Client: Which surface of the target does this antibody Fv cover?

Consultant: A charged, largely helical patch and the adjoining loop of a LexA repressor DNA-binding domain-containing protein from Actinomycetes. The structures are predicted, and every outcome comes from comparing computed interfaces, with nothing measured.

Client: The target sequence is: MALLNGAQGRDEVPHVREIYAEEKRRRDVQRQRAAQRRQRAGELADEHAEASREYVARVWAETGEGPTWRELASALGVEGPLASAMIDTLHRRGVLTSTKEPRSLAVTPGPADDE

The starting binder is: VH: EVQLVQSGAEVKKPGASVKVSCKASGYTSNFPFAYWVRQAPGQGLEWIGEINLNSLDTNFNEKFKSRATLTVDTSTSTAYLELSSLRSEDTAVYYCARRNAPHYWGQGTLVTVSS VL: DIQMTQSPSSLSASVGDRVTITCKASQNVKSVVAWFQQKPGKAPKGLIYSASNLQSGVPSRFSGSGSGTDFTLTISSLQPEDFATYYCQQTYDLPWTFGQGTKVEIK

Modelled complex:
Amino acid sequence: MALLNGAQGRDEVPHVREIYAEEKRRRDVQRQRAAQRRQRAGELADEHAEASREYVARVWAETGEGPTWRELASALGVEGPLASAMIDTLHRRGVLTSTKEPRSLAVTPGPADDE
Amino acid sequence: EVQLVQSGAEVKKPGASVKVSCKASGYTSNFPFAYWVRQAPGQGLEWIGEINLNSLDTNFNEKFKSRATLTVDTSTSTAYLELSSLRSEDTAVYYCARRNAPHYWGQGTLVTVSS
Amino acid sequence: DIQMTQSPSSLSASVGDRVTITCKASQNVKSVVAWFQQKPGKAPKGLIYSASNLQSGVPSRFSGSGSGTDFTLTISSLQPEDFATYYCQQTYDLPWTFGQGTKVEIK
Repeated sequence: MALLNGAQGRDEVPHVREIYAEEKRRRDVQRQRAAQRRQRAGELADEHAEASREYVARVWAETGEGPTWRELASALGVEGPLASAMIDTLHRRGVLTSTKEPRSLAVTPGPADDE
Repeated sequence: EVQLVQSGAEVKKPGASVKVSCKASGYTSNFPFAYWVRQAPGQGLEWIGEINLNSLDTNFNEKFKSRATLTVDTSTSTAYLELSSLRSEDTAVYYCARRNAPHYWGQGTLVTVSS
Repeated sequence: DIQMTQSPSSLSASVGDRVTITCKASQNVKSVVAWFQQKPGKAPKGLIYSASNLQSGVPSRFSGSGSGTDFTLTISSLQPEDFATYYCQQTYDLPWTFGQGTKVEIK
């Protein structure tokens, strides 16, 4: 979504000003929705961090590889875009790690002294 | 061992753009996020933003959101930060990092913005 | 944004001293705090992650503790090579933020 040039939006005819204002409103709504999603993902990550560790570790112990993101989300009862955002947050917080390989989702390794 | 090697120092004029590269080697890609930090002379550390190496989703410090772009070339394991509309206060050492436990940092790239 | 406030801003100590640096978060960050050492002209080096886990290759005289809002980095017996600036960082919520740093000088 392209931003309007400030100079072009400042001194133009009335209908261009209305277009510019409408574009701004749309961007503000999108920004607000993204922030709300991040807040909710953070709350879900707090709620599910330990359960995520336990589930992911169990799948590794039982199968030798990790769960998919969908499998983790289903085990936690979290759906849709919030599940993806929550799992991203668990990565950012160092709870989980992954690679580009299928089923690479894993619990972040423990203390460095033991490794 | 993971090693992050950054591109060389840059000298830019105000209003220009700079693109800093960060190539990972020895990397086994269990670090899903690449992120960037800068340090102005004599100052502390400031987080610029991150890119998810799997989904390519980005998040930015609001201070930089309108001027910063993060990209990745997965075939070369290289992440990029582009910062546009440079000002003298953007003079800093720019670091790339990979976030997981442990933390890995590149050697830094000095970007000098002066008339 | 979560603010990370370090204290002290600087300190002078002798070799062998016990040094304690604190970091206070403006809101609960659980244990999602890292500590870094930075020597002049060099990139930061990771010391502690997840509040208390020592990174590999870091001497055992370094330790971290805390959860919630109050965090501590301790150097049990300061060595000449520990002259550096130390930073805490939270990675609990975006934007990730650093403390302002603590400069440790050897007397």

How do they meet?

Consultant: Numbering is sequential along each chain, and residues without VH or VL belong to the target. Arg92 forms a salt bridge with VH Glu50 and lies against VH Phe33, VL Leu94 and VL Trp96. Arg93 pairs with VL Asp93, while Asp88 and Asp46 hydrogen-bond to VH Asn52 and VL Tyr92, respectively. Each step is compared with the best design so far, the template.

Client: Is binding preserved in the VH D57Y variant?

Consultant: No, it's predicted to be reduced. VH Asp57 in CDR-H2 sits near the similarly charged Asp88. Tyrosine would remove that repulsion, but the variant cannot be placed reliably, so contacts offer no explanation. The starting design remains the template.

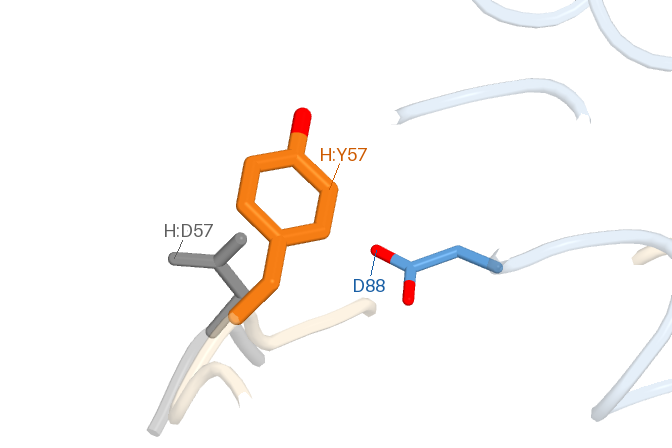
VH D57Y near target Asp88, with the old side chain gray, the new one orange and target residues blue. Here and below, any dashes link polar atoms that lie close in one sampled model; the text goes by what most predictions agree on, which may be fewer bonds.

Client: Does VH F31G + VH P32G + VL S31N make this a better binder?

Consultant: Yes, in the prediction, and it becomes the template. The two CDR-H1 glycines only graze His91, Ser98 and Thr99, whereas VH Pro32 rested on His91. VH Phe33 gains packing against Asp88, VH Asp57 no longer crowds that acid, and VH Asn30 loses its backbone bond to Thr97. VL position 31 makes no lasting contact either way. A smaller, more flexible loop may settle better, but no single mutation can take the credit.

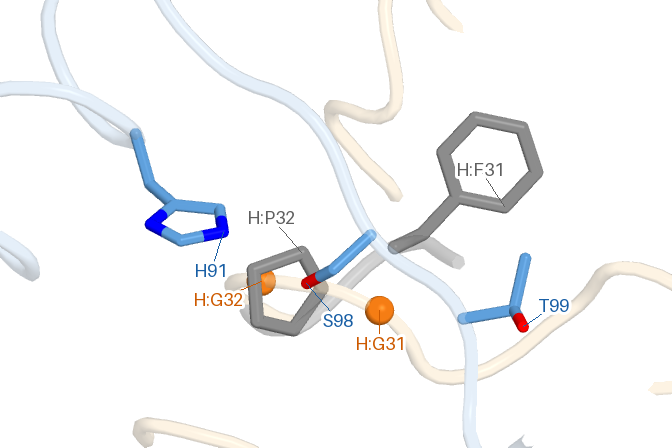
VH F31G + VH P32G near target His91, Ser98 and Thr99, with the old binder laid onto the new pose.

Client: Say what VH N54Q does to the interaction.

Consultant: It loosens the modelled interaction, so the template stays. VH Asn54 has no stable contact here. The longer glutamine brushes Trp69, and VH Tyr27 gains packing on Thr99, neither of which explains the decline.

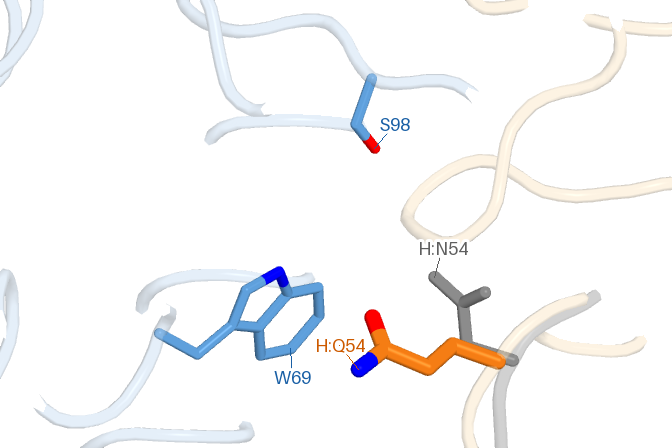
VH N54Q with target Trp69 and Ser98.

Client: What does VL N31Y do to the strength of the complex?

Consultant: It's predicted to weaken it. Where the CDR-L1 asparagine has no regular partner, tyrosine hydrogen-bonds to Arg53 and leans on Pro111. Added contacts evidently don't guarantee improvement, and asparagine stays.

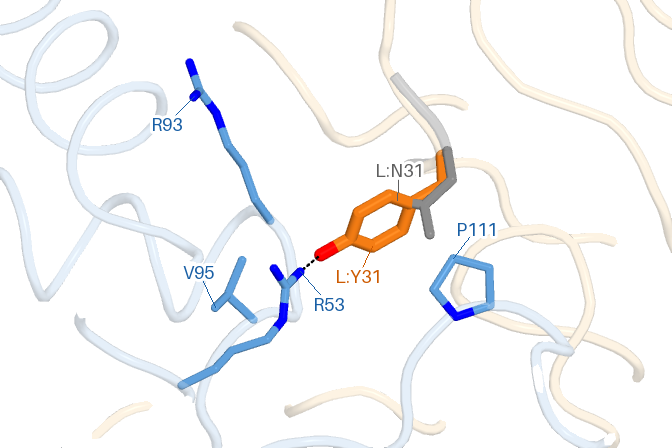
VL N31Y with target Arg53, Arg93, Val95 and Pro111.

Client: After VL N31G, does binding go down?

Consultant: Yes, predicted binding goes down, and the mutation is dropped. Neither residue holds the target steadily. Elsewhere, VL Lys30 gains a salt bridge with Asp46 while VH Asp57 approaches Asp88 again, a mixed picture with no clear cause.

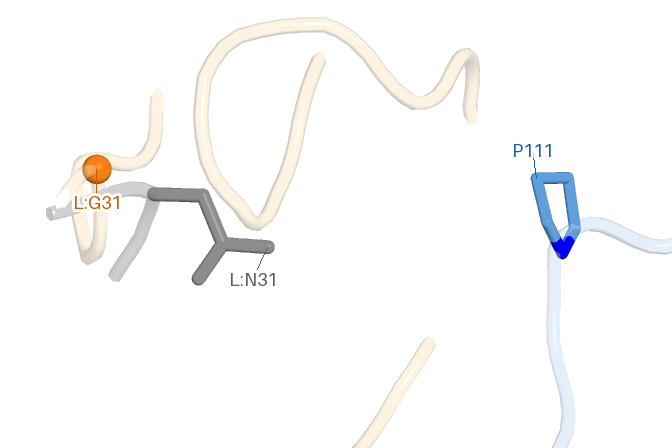
VL N31G with target Pro111.

Client: Is binding preserved with VH N52S?

Consultant: Preserved and improved, as modelled, making this the template. Serine keeps the asparagine's hydrogen bond to Asp88. VH Ser55 now bonds to that acid too, and VH Asn54 settles against Trp69. The shorter side chain may let CDR-H2 fit more closely, outweighing the renewed proximity of VH Asp57 to Asp88.

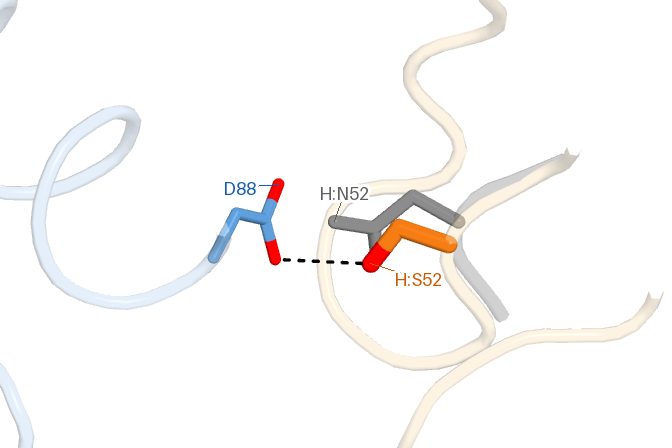
VH N52S with target Asp88.

Client: Does VH F33A make a better binder?

Consultant: No, a far worse one by prediction, and it isn't kept. The CDR-H1 ring lies across Asp88, His91 and Arg92, while alanine holds none of them. VH Arg99 gains packing on Arg92, but the template's salt bridge from VL Lys30 to Asp46 disappears. Removing the ring probably leaves a central hollow.

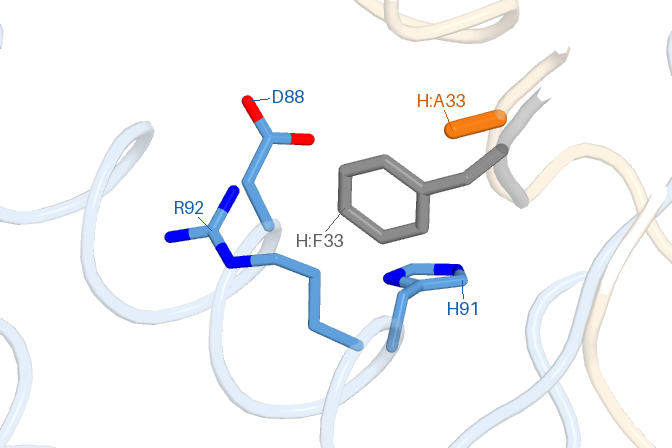
VH F33A with target Asp88, His91 and Arg92.

Client: Tell me what VH E50A does to the interaction.

Consultant: It greatly loosens the predicted interaction, so glutamate stays. Alanine cannot make the CDR-H2 salt bridge to Arg92. That is the likely cause, although the variant's placement is uncertain.

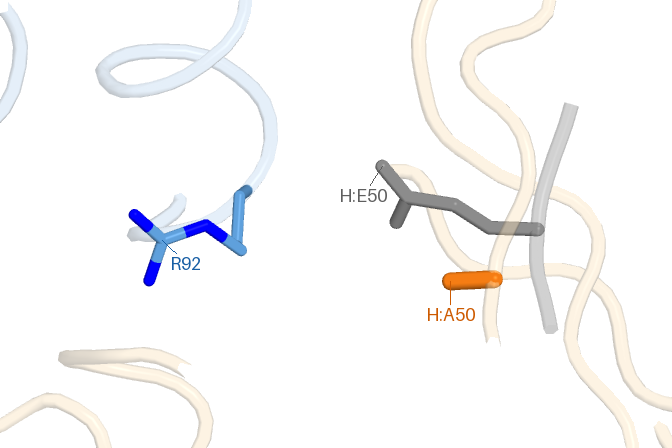
VH E50A with target Arg92.

Client: What does VH G32I + VL S52K + VL Y92H do to the complex?

Consultant: It weakens it sharply in the model, leaving the template unchanged. Beforehand, VH Gly32 skims His91 and Ser98, VL Ser52 skims Pro111, and VL Tyr92 bonds to Asp46 and, through its backbone, Arg93. Histidine may fall short of Asp46, or isoleucine may crowd CDR-H1, but there is no dependable structure and the effects cannot be separated.

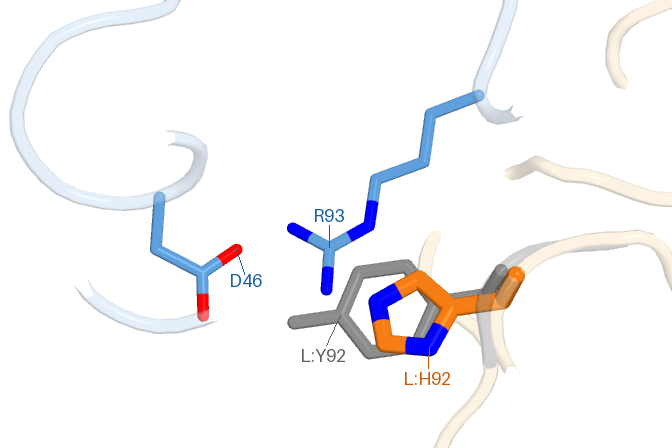
VL Y92H with target Asp46 and Arg93.

Client: Does binding drop after VH G31H?

Consultant: Yes, computed binding drops steeply, so glycine stays. It only brushes Ser98 and Thr99, whereas histidine presses on both and bonds to the Ser98 backbone. However, the template's hydrogen bond from VL Thr91 to the Arg92 backbone is lost. Bulk at this edge may disturb the central fit.

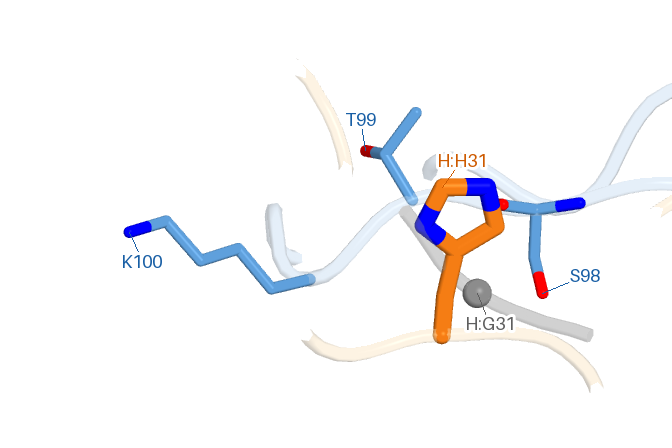
VH G31H with target Ser98, Thr99 and Lys100.

Client: Is binding preserved in the VH E50R variant?

Consultant: No, it's predicted to be greatly reduced, and the template stands. The acid paired with Arg92 becomes a positive group that would presumably repel it. No trustworthy pose emerges, but together with the alanine result, this suggests the negative charge matters.

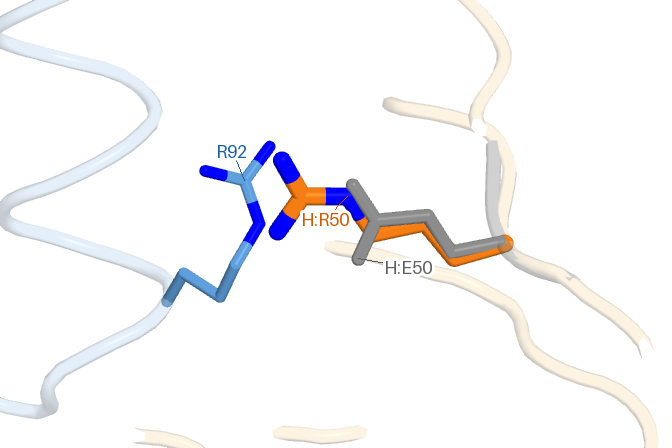
VH E50R with target Arg92, the variant laid onto the earlier design's pose.

Client: Does VL L94F improve the binder?

Consultant: No, it's expected to bind far worse, so leucine stays. This CDR-L3 residue rests against Arg92. Phenylalanine also reaches Arg38, and some contacts form elsewhere, but the salt bridges to Asp46 and Arg93 vanish, along with VL Thr91's bond to Arg92. The larger ring may displace the surrounding polar network.

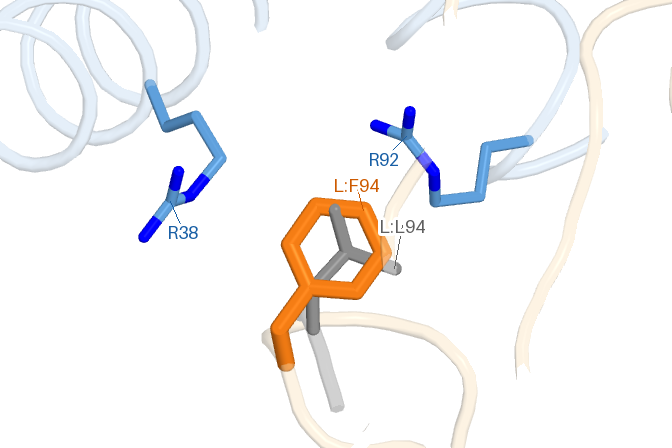
VL L94F with target Arg38 and Arg92.

Client: Say what VH S29W + VL Y92S + VL L94I does to the interaction.

Consultant: It loosens the computed interaction severely, and none is kept. In the template, VH Ser29 grazes Thr99 and Lys100, VL Tyr92 engages Asp46 and Arg93, and VL Leu94 flanks Arg92. Losing the tyrosine's reach is one plausible cost, but simultaneous mutations and an unreliable pose leave the cause open.

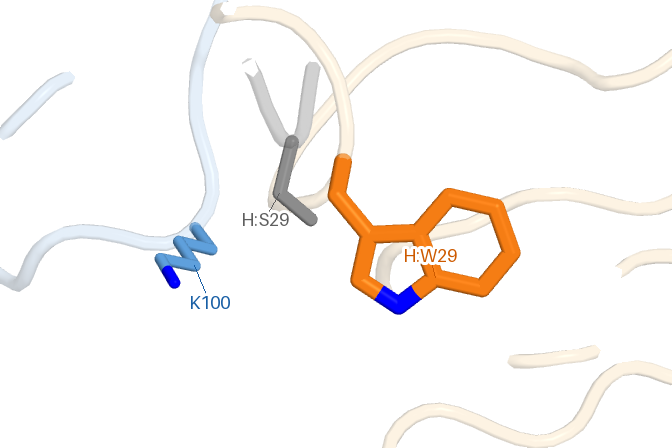
VH S29W with target Lys100, the variant laid onto the earlier design's pose.

Client: What does VH N100D do to the strength of the complex?

Consultant: It weakens it, according to the prediction, so asparagine stays. This CDR-H3 residue lies against Thr97 and bonds to the Ser98 backbone. Aspartate keeps neither contact, and VL Thr91's bond to Arg92 also goes. The shapes are similar, so the added charge or missing amide donor is probably responsible.

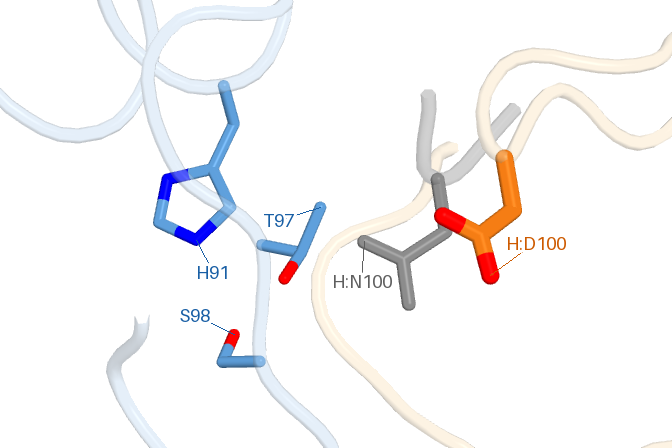
VH N100D with target His91, Thr97 and Ser98.

Client: After VH F33H, does binding go down?

Consultant: No, predicted binding goes up instead, and this becomes the template. Histidine retains the phenylalanine's packing on Asp88 and Arg92, though not on His91. A polar ring may suit these charged neighbours while filling space that alanine leaves empty.

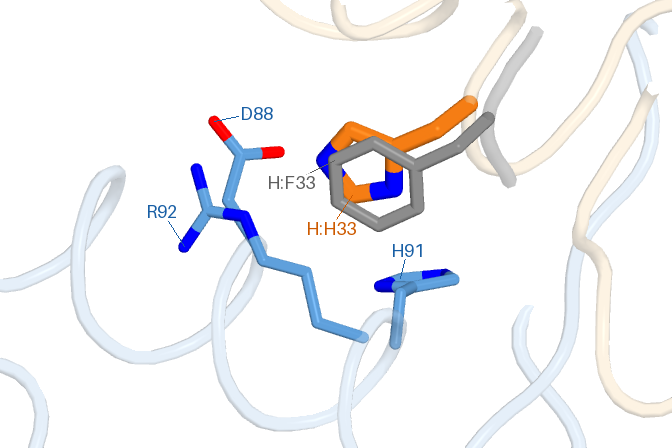
VH F33H with target Asp88, His91 and Arg92.

Client: Is binding preserved with VH D57Y on this template?

Consultant: No, it's much reduced in the model, so aspartate stays. Tyrosine removes the like-charge pairing but only grazes Pro81, Ser84 and Asp88. The template's salt bridge from VH Glu62 to Arg31 and its bond from VL Asn53 to the Pro109 backbone both disappear, suggesting a wider shift in fit.

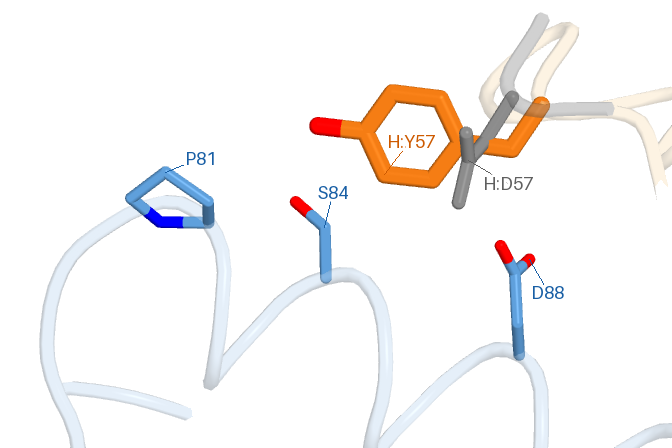
VH D57Y with target Pro81, Ser84 and Asp88.

Client: Does VH N30D + VH N54Q + VH D57Y make a better binder?

Consultant: No, a far worse one as computed, and the template holds. VH Asp30 firms up a light contact with Lys100, VH Gln54 keeps the asparagine's contacts with Trp69 and Ser98, and VH Tyr57 trades proximity to Asp88 for a hydrogen bond to Arg37. VL Asn53 again loses its Pro109 bond, but the contacts hardly explain so large a decline.

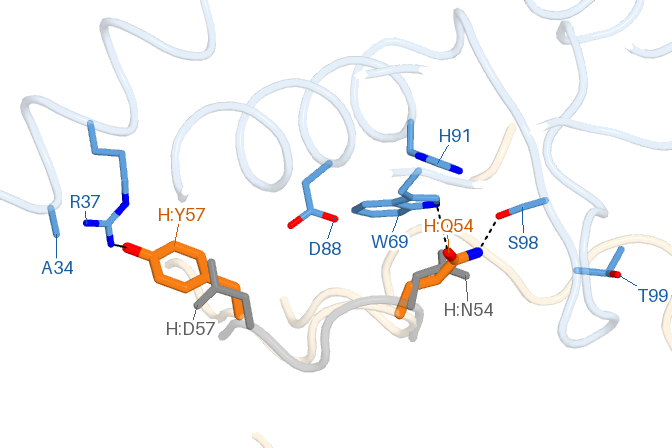
VH N54Q + VH D57Y with target residues including Arg37, Trp69, Asp88 and Ser98.

Client: Tell me what VH G32Y does to the interaction.

Consultant: It loosens the predicted interaction greatly, so glycine stays. Light contact with His91 and Ser98 gives way to packing on Trp69 and His91. New hydrogen bonds appear elsewhere, but VH Glu50 loses its packing against Arg92. The bulky ring may compromise that central pairing.

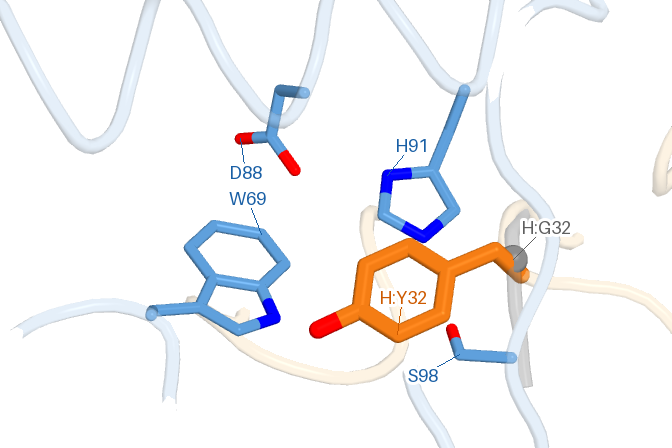
VH G32Y with target Trp69, Asp88, His91 and Ser98.

Client: Which design is best overall?

Consultant: The one carrying VH F31G + VH P32G + VH F33H + VH N52S + VL S31N. It is predicted to bind far better than the start, with a confidently modelled interface.

Its sequence is: VH: EVQLVQSGAEVKKPGASVKVSCKASGYTSNGGHAYWVRQAPGQGLEWIGEISLNSLDTNFNEKFKSRATLTVDTSTSTAYLELSSLRSEDTAVYYCARRNAPHYWGQGTLVTVSS VL: DIQMTQSPSSLSASVGDRVTITCKASQNVKNVVAWFQQKPGKAPKGLIYSASNLQSGVPSRFSGSGSGTDFTLTISSLQPEDFATYYCQQTYDLPWTFGQGTKVEIK

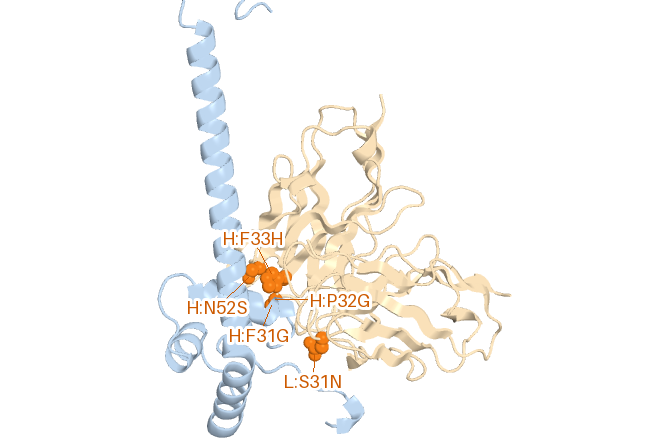
The whole final complex, with the target pale blue, the binder pale orange and side chains that differ from the start as orange spheres.

Client: What does this target want from a binder?

Consultant: The predictions favor a snug site around Arg92: an acid at VH 50, a ring at VH 33, preferably histidine, and leucine at VL 94 alongside VL Trp96. Small hydroxyl side chains at VH 52 and VH 55 suit Asp88, and a neutral amide at VH 100 suits Thr97 and Ser98. VL Tyr92 and VL Asp93 together hold Asp46 and Arg93, though neither is tested alone.

They also favor glycines at VH 31 and VH 32, asparagine at VL 31, and aspartate over tyrosine at VH 57 despite the apparent repulsion. They disfavor removing or reversing the charge at VH 50, stripping the ring from VH 33, and adding bulk that gains peripheral contacts while disturbing those around Arg92 and Arg93.